The target is a DUF4274 domain-containing protein from Bacillaceae, possibly a single domain of it: MQGKDFKFLEKLLSEMDEEKVIAQLSIIQDPFTLHVFAANYNWDNGFNIPFAILENKHCDLGTGLLLFYEGDGYILLVNEKEVLTSENKEWKIFLHTLYKKLMNLDFHSQQIAFDSGLTKVQKFKLQKENPSIEEVFINISQGVEVDTRVL

The starting design is an 81-residue minibinder: MDRQELQKIAAENIDEIIAKYRANNSDTERGLRDIKLLKTVGKRLKERLAAGESIDEVFKSLTGDERRALSRALRLFLYGD

Folding the sequences together gives this model.
């Protein structure tokens, strides 16, 4: 990602008008810029912006994985009932939508590596408890490692 | 479990969370980077809470890398290796 994008991202990350943020996200064409935005998103601000990131047609698989794990998707993998019985409807809808997209590899590209940090034991337990679990949830995604720091 | 509950668990158990993560992740570059970040987070959390800040205020101040390190450590603490 190029240096002048940091100023754009810093301004967008601090923008209080959600509709303006969503509009700006919709016209980002660089998957790396989108990924760095996602990596710095404050989840206390809800799921509308994460949905907008997923709806951007340049969204990378690595960004989808980042959103999944940052949105507490690991809970869906190890304790589906906890998600199913949650009163947080937006969270449930977000996770199930994203889970389906990840299962289908329904992303523009696979250029950004995301490492969830799952240990060998955690991967083994997931596969044992869910033998049909897709590799996409376990493995580091294809691509280059991205420095997600924004000044 | 919602984000506020996760943040409360992390705040109440931060020393145990860090100790468990260190015991299981000190042999990789990722683990060592995470441990360094977690020490900073733990110190900041304790200092700011003692100063009267809310858990929410402290967690809003974390960087992306700090949040990710904490997420991995909390995952280990809650669900095991």
């Amino acid at each position: 990602m190029q240096g002048k994008d940091f100023k754009f991202l810093e301004k967008l990350l601090s923008e209080m008008d959600e509709e303006k943020v969503i509009a700006q996200l919709s016209i980002i064409q660089d998957p790396f810029t989108l990924h760095v935005f996602a990596a710095n998103y404050n989840w206390d601000n809800g799921f509308n912006i994460p949905f907008a990131i997923l709806e951007n047609k340049h969204c990378d698989l690595g960004t989808g994985l980042l959103l999944f794990y940052e949105g507490d998707g690991y809970i869906l993998l190890v304790n589906e009932k906890e998600v199913l019985t949650s009163e947080n409807k937006e969270w449930k809808i977000f996770l199930h939508t994203l889970y389906k997209k990840l299962m289908n590899l329904d992303f523009h590209s696979q250029q950004i590596a995301f490492d969830s940090g799952l240990t060998k034991v955690q991967k083994f337990k997931l596969q044992k408890e869910n033998p049909s679990i897709e590799e996409v949830f376990i493995n580091i995604s294809q691509g280059v490692e991205v420095d997600t720091r924004v000044l | 479990m919602d984000r506020q509950e996760l943040q409360k668990i992390a705040a109440e158990n931060i020393d145990e969370i860090i100790a468990k993560y260190r015991a299981n992740n000190s042999d990789t570059e990722r683990g060592l980077r995470d441990i360094k970040l977690l020490k900073t987070v733990g110190k900041r959390l304790k200092e700011r809470l003692a100063a009267g800040e809310s858990i929410d205020e402290v967690f809003k101040s974390l960087t992306g890398d700090e949040r990710r390190a904490l997420s991995r450590a909390l995952r280990l603490f809650l669900y095991g290796d």

The site on the target includes acidic side chains (Asp44, Glu70, Asp72, Glu82), a hydrophobic patch (Tyr74, Ile75, Val78) and a loop running from Asp115 to Thr119. The binder meets it mainly with helix 4, supported by helices 1 and 2. All structures and binding effects here are model predictions, so experiments might show something different.

## Candidate 1: Asp56→Glu and Arg75→Ile

Asp56→Glu and Arg75→Ile probably leave the binder holding the target less tightly. Originally, the binder's Asp56 sits near the target's like-charged Asp44, while Arg75, on helix 4, rests against the target's Tyr74 and Leu118 and hydrogen-bonds to its Ser116 backbone. The variant cannot be placed reliably, so its contacts are unknown. Isoleucine's side chain cannot make that hydrogen bond, which may matter, but either mutation could be responsible.

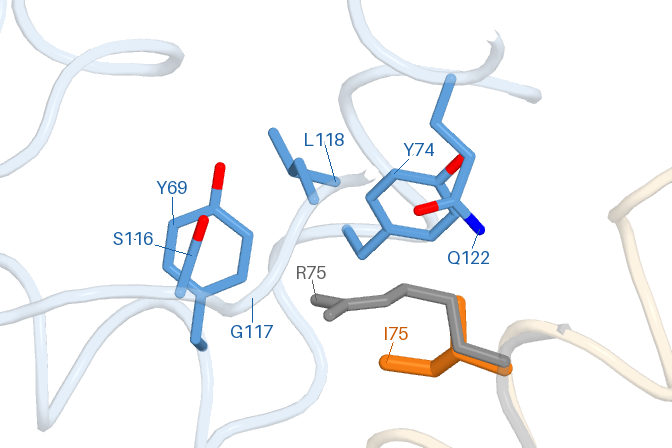
Arg75→Ile, overlaid on the earlier design's pose near the target's Tyr74, Ser116 and Leu118, with the old side chain gray, the new one orange and target residues blue. The close-ups each come from a single predicted structure, whose polar contacts are dashed; only those that persist from model to model count as bonds in the text.

## Candidate 2: Gln7→Lys

Introduced into the starting design, Gln7→Lys is predicted to tighten binding greatly. The glutamine on helix 1 only grazes the target's Asp44, whereas lysine forms a salt bridge with it. Pairing that negative charge likely explains the gain, though other contacts shift too. This becomes the best design so far.

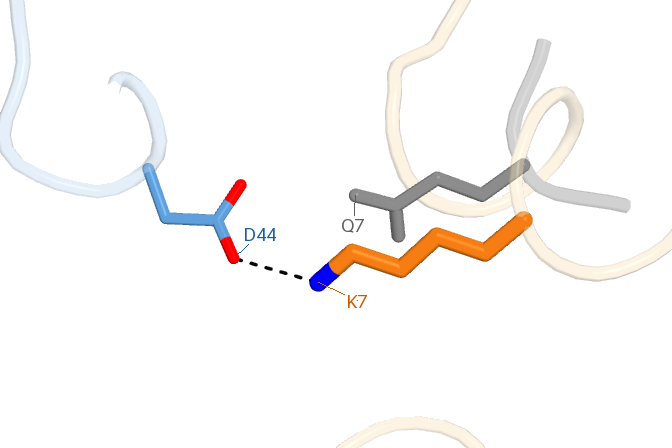
Gln7→Lys beside the target's Asp44.

## Candidate 3: Leu6→Lys and Thr28→Ile

In the variant with Leu6→Lys and Thr28→Ile, the modelled interaction is stronger. Leu6 has no lasting contact with the target, but lysine reaches its Asp72 and forms a salt bridge. Loop position 28 makes no consistent contact either way, so the lysine is the likelier contributor, although it is not tested alone. Both mutations carry forward.

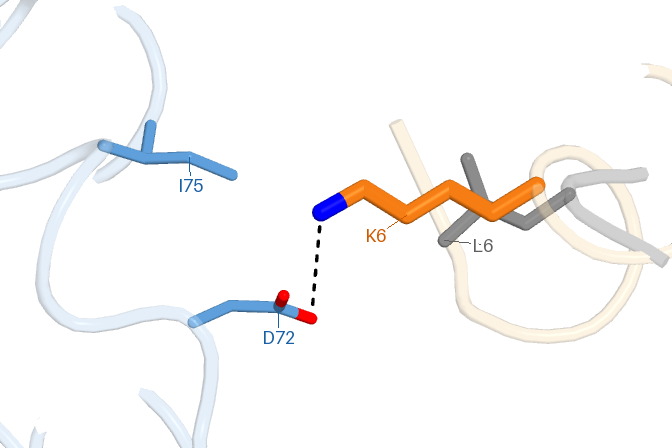
Leu6→Lys near the target's Asp72 and Ile75.

## Candidate 4: Ile55→Leu

Ile55→Leu probably leaves binding about as tight as in the best design so far. Neither side chain at this helix 3 position engages the target, and the two are similar in size and chemistry. Ile55 stays.

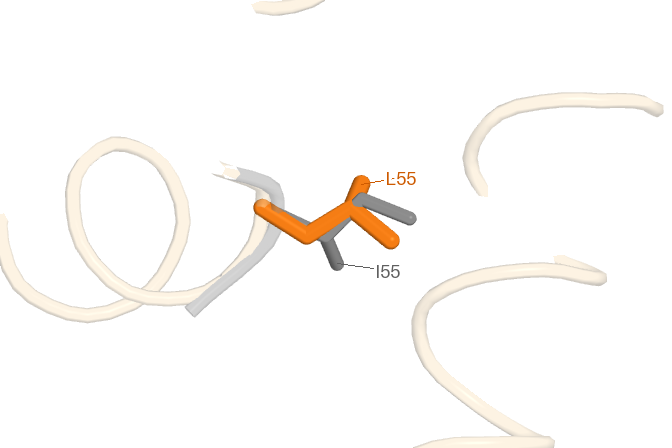
Ile55→Leu, with no target residue close enough to draw.

## Candidate 5: Lys6→Leu and Lys7→Gln

Built into the best design so far, Lys6→Leu and Lys7→Gln loosen predicted binding sharply. The salt bridges to the target's Asp72 and Asp44 disappear. Leucine lies against the target's Asp72 and Ile75, and glutamine merely brushes Asp44. Nonpolar packing seems a poor substitute for charge pairing here, and the lysines are kept.

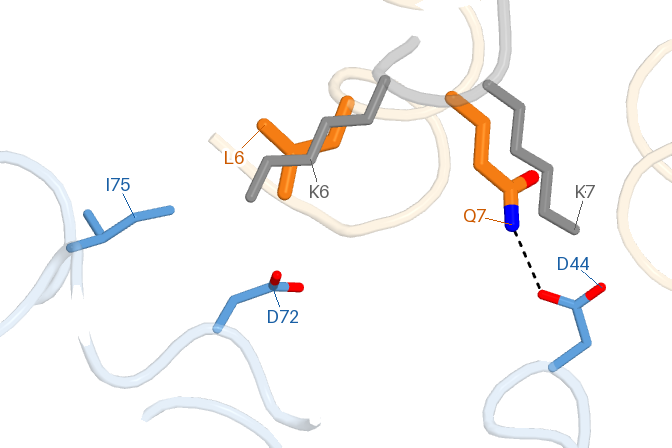
Lys6→Leu and Lys7→Gln near the target's Asp44, Asp72 and Ile75.

## Candidate 6: Lys60→Ala and Tyr79→His

With Lys60→Ala and Tyr79→His, the computed interaction is roughly preserved. Position 60 on helix 3 only skims the target's Asn42 before and after. On helix 4, Tyr79 leans on the target's Tyr74 and Ile75, and histidine keeps just the Tyr74 contact. A smaller ring may be enough, but neither mutation is adopted.

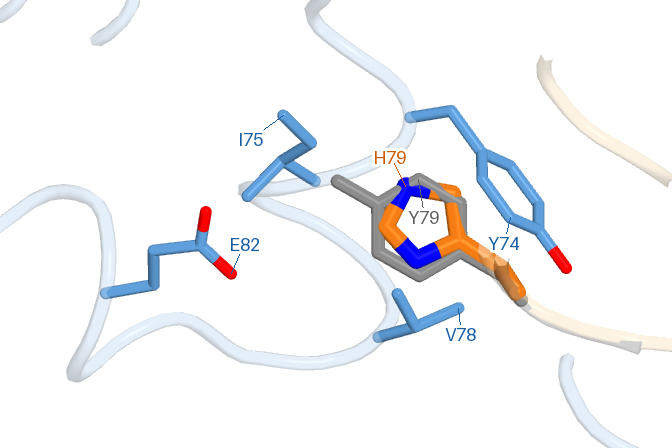
Tyr79→His near the target's Tyr74 and Ile75.

## Candidate 7: Arg30→Gln and Tyr79→Asp

Arg30→Gln and Tyr79→Asp probably weaken the binder's hold. Arg30, on helix 2, forms a salt bridge with the target's Asp115 and lies against Gly117, while glutamine hardly reaches Asp115. Aspartate at 79 hydrogen-bonds to the target's Tyr74 and Gln122 but gives up Ile75. The lost charge pair, the lost ring or both could be the cost, and the pair is dropped.

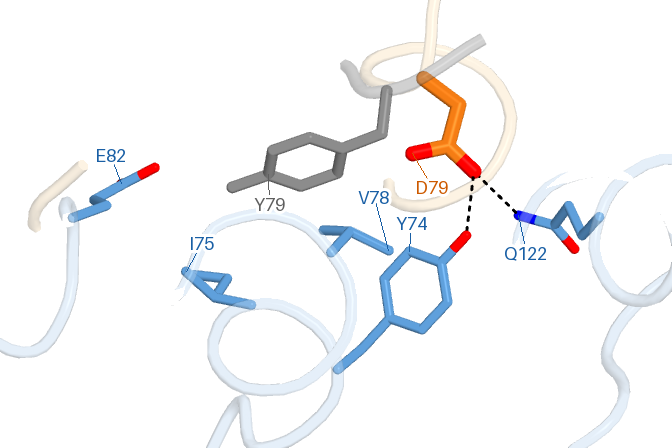
Tyr79→Asp among the target's Tyr74, Ile75 and Gln122.

## Candidate 8: Lys7→Ser and Arg72→Leu

Added to the best design so far, Lys7→Ser and Arg72→Leu are expected to loosen binding greatly. Serine loses the salt bridge to the target's Asp44. On helix 4, leucine sits against the target's Gly117 as arginine did. That points toward position 7, in keeping with the earlier results, though Arg72's charge may also count. Neither mutation is kept.

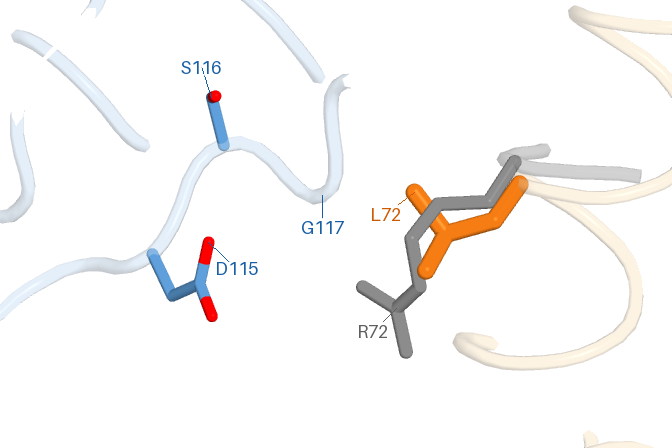
Arg72→Leu beside the target's Asp115, Ser116 and Gly117.

## Candidate 9: Arg75→His

In the Arg75→His variant, the predicted interaction is much weaker. In the best design so far, Arg75 packs against the target's Tyr74 and hydrogen-bonds to the backbone of Ser116 and Gly117. Histidine retains only the packing, presumably because it is too short to bridge to the loop. Arg75 stays.

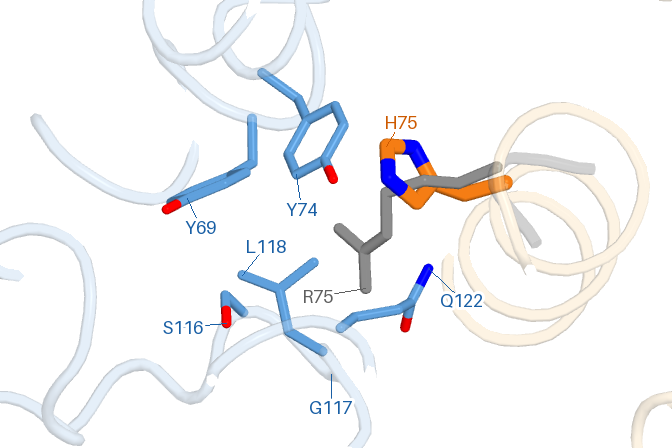
Arg75→His near the target's Tyr74, Ser116 and Gly117.

## Candidate 10: Arg75→Lys

Arg75→Lys probably leaves the binder attached far less tightly. Lysine keeps the positive charge and lies along the target's Tyr74 and Leu118, yet the hydrogen bonds to the loop backbone vanish. Charge and length alone therefore seem insufficient. The site appears to suit arginine's flat guanidinium group, with its spread of hydrogen-bond donors, and arginine is retained.

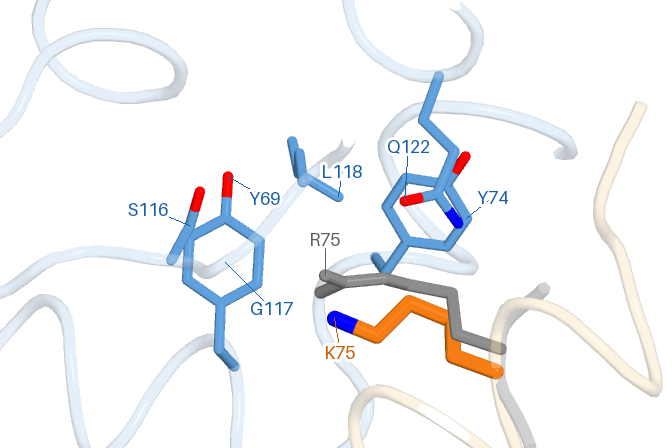
Arg75→Lys near the target's Tyr74, Ser116, Gly117 and Leu118.

## Candidate 11: Arg75→Ser and Leu76→His

Placed in the best design so far, Arg75→Ser and Leu76→His cut modelled binding steeply. Serine hydrogen-bonds to the target's Gln122 but abandons Tyr74 and the loop backbone. Position 76 goes from grazing the target's Gln122 to resting on Thr119. These new contacts apparently cannot replace the arginine's, though the histidine's own effect is unknown. Both mutations are discarded.

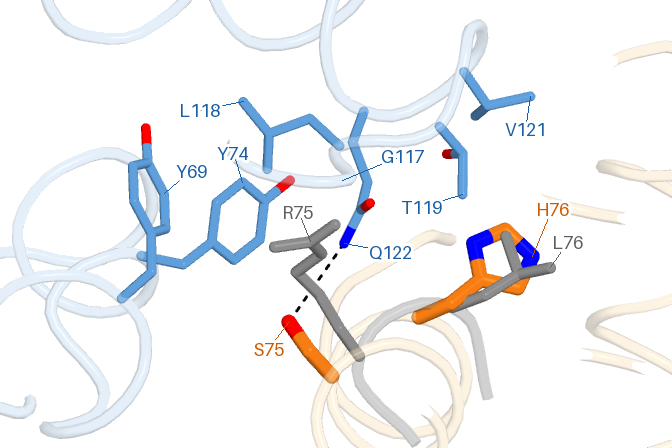
Arg75→Ser and Leu76→His near the target's Tyr74, Thr119 and Gln122.

## Candidate 12: Met1→Lys

In the Met1→Lys variant, the computed interaction is weaker. The binder's Met1 hydrogen-bonds through its backbone to the target's Glu82, while lysine makes only slight contact and no salt bridge. A nearby acid evidently does not guarantee a charge pair, perhaps because chain ends are mobile. Met1 remains.

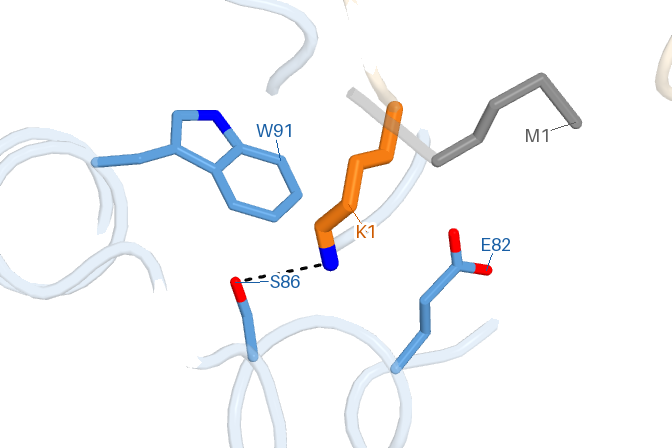
Met1→Lys near the target's Glu82, Ser86 and Trp91.

## Candidate 13: Asp56→Lys and Asp81→Arg

Asp56→Lys and Asp81→Arg probably leave binding about as tight as before. Lysine removes the like-charge pairing with the target's Asp44 but finds no partner. At the binder's C-terminus, Asp81 sits against the target's Val121, whereas arginine only brushes Val121 and Lys125. The effects may be small or may cancel, and the best design so far stands.

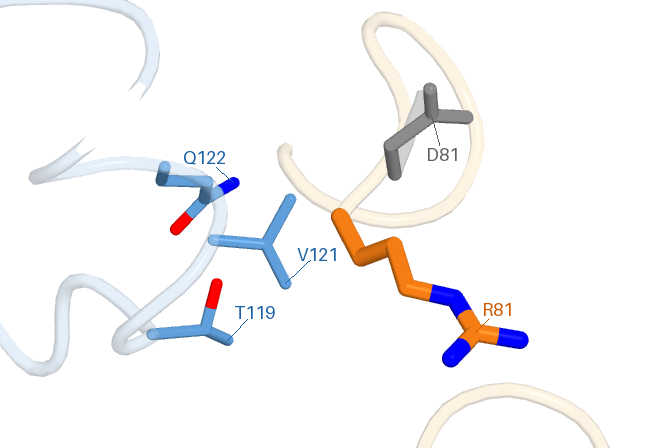
Asp81→Arg near the target's Thr119, Val121 and Gln122.

## Candidate 14: Ala23→Glu and Ser61→Glu

Engineered into the best design so far, Ala23→Glu and Ser61→Glu tighten predicted binding. Neither position, on helices 1 and 3 respectively, contacts the target consistently before or after, so direct contacts do not explain this. Elsewhere, the binder's Arg67 and Leu76 settle against the target's Asn42 and Gln122, while packing on Gly117 is lost, which suggests a subtle shift in fit. Both glutamates carry forward.

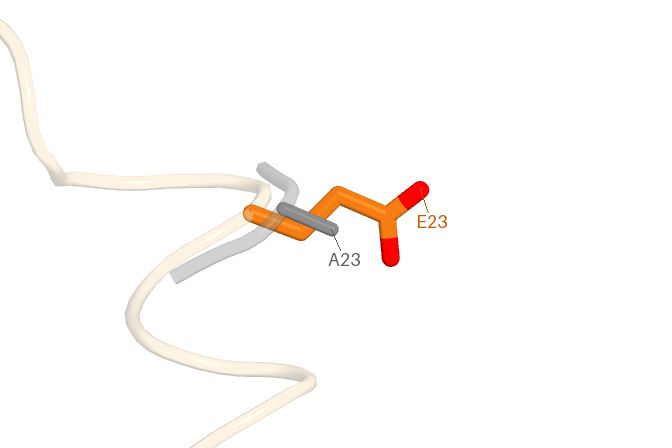
Ala23→Glu, with no target residue near enough to show.

## Candidate 15: Lys6→Leu and Glu29→Ser

With Lys6→Leu and Glu29→Ser, the modelled interaction is far weaker. Leucine scarcely meets the target's Asp72, and the lysine's salt bridge is gone, although the binder's Arg3 now pairs with that acid. Position 29 on helix 2 has no stable contact in either form. Losing Lys6 is the likelier cause, and neither mutation is kept.

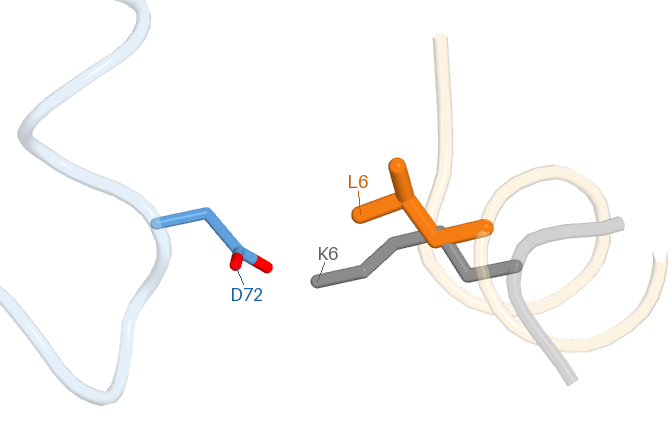
Lys6→Leu beside the target's Asp72.

## Candidate 16: Arg30→Pro and Ser71→Ile

Arg30→Pro and Ser71→Ile probably loosen the binder's grip. Proline forfeits the salt bridge to the target's Asp115 and may disturb helix 2. On helix 4, Ser71 hydrogen-bonds to the target's Glu70, while isoleucine can only press against it. Each mutation removes a polar partner from an acid, so either could contribute, and both are dropped.

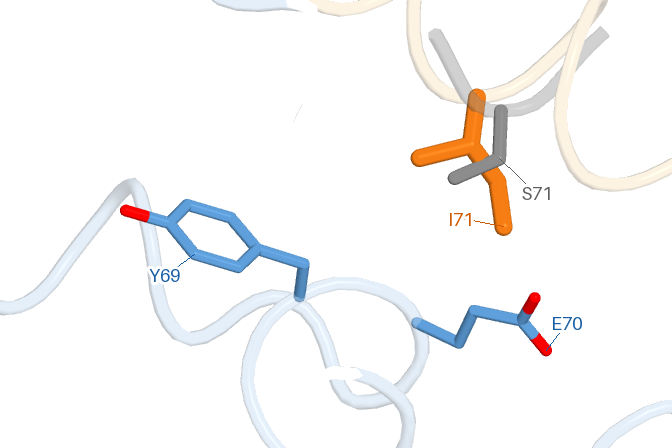
Ser71→Ile next to the target's Tyr69 and Glu70.

## Candidate 17: Leu76→Ala and Asp81→Gln

Introduced into the best design so far, Leu76→Ala and Asp81→Gln are predicted to loosen binding. Alanine barely reaches the target's Gln122, where leucine packs. Glutamine trades Asp81's packing on the target's Val121 for glancing contacts with Thr119, Val121 and Gln122. Reduced packing at this end of the interface is a plausible cause, and neither mutation is adopted.

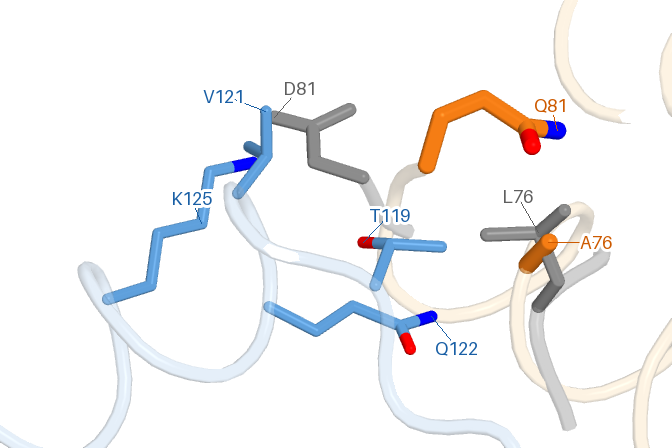
Leu76→Ala and Asp81→Gln near the target's Thr119, Val121 and Gln122.

## What this target wants

The overall best is candidate 14, which carries Leu6→Lys, Gln7→Lys, Ala23→Glu, Thr28→Ile and Ser61→Glu. It has a confidently modelled interface and is predicted to bind far more tightly than the start.

Its sequence is: MDRQEKKKIAAENIDEIIAKYRENNSDIERGLRDIKLLKTVGKRLKERLAAGESIDEVFKELTGDERRALSRALRLFLYGD

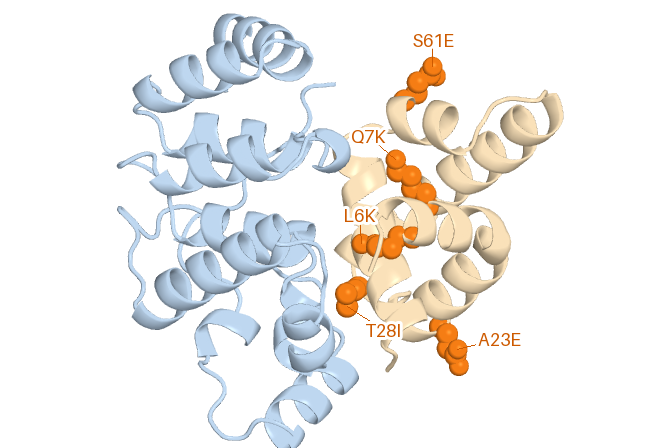
The final complex, with the target pale blue, the binder pale orange and the side chains that differ from the start shown as orange spheres.

The predictions favor positive side chains placed where they can pair with the target's acids: the binder's Lys7 with Asp44, Lys6 with Asp72 and, less certainly, Arg30 with Asp115. They also favor arginine specifically at binder position 75, where it packs on the target's Tyr74 and hydrogen-bonds to the Ser116 and Gly117 backbone.

Paired mutations give softer support for a hydrogen-bond donor at binder position 71, a leucine-sized side chain at 76 and an aromatic ring at 79. The binder's Arg3, Asp65, Arg67 and Arg68 also contact the target but are never varied. Glu23 and Glu61 are favored as a pair, for reasons that remain unclear.

The predictions argue against neutral residues at binder positions 6 and 7, and against replacing Arg75, even with lysine. Nor do they reward positive charge for its own sake: Met1→Lys lowers predicted binding, and Asp56→Lys with Asp81→Arg leaves it about unchanged.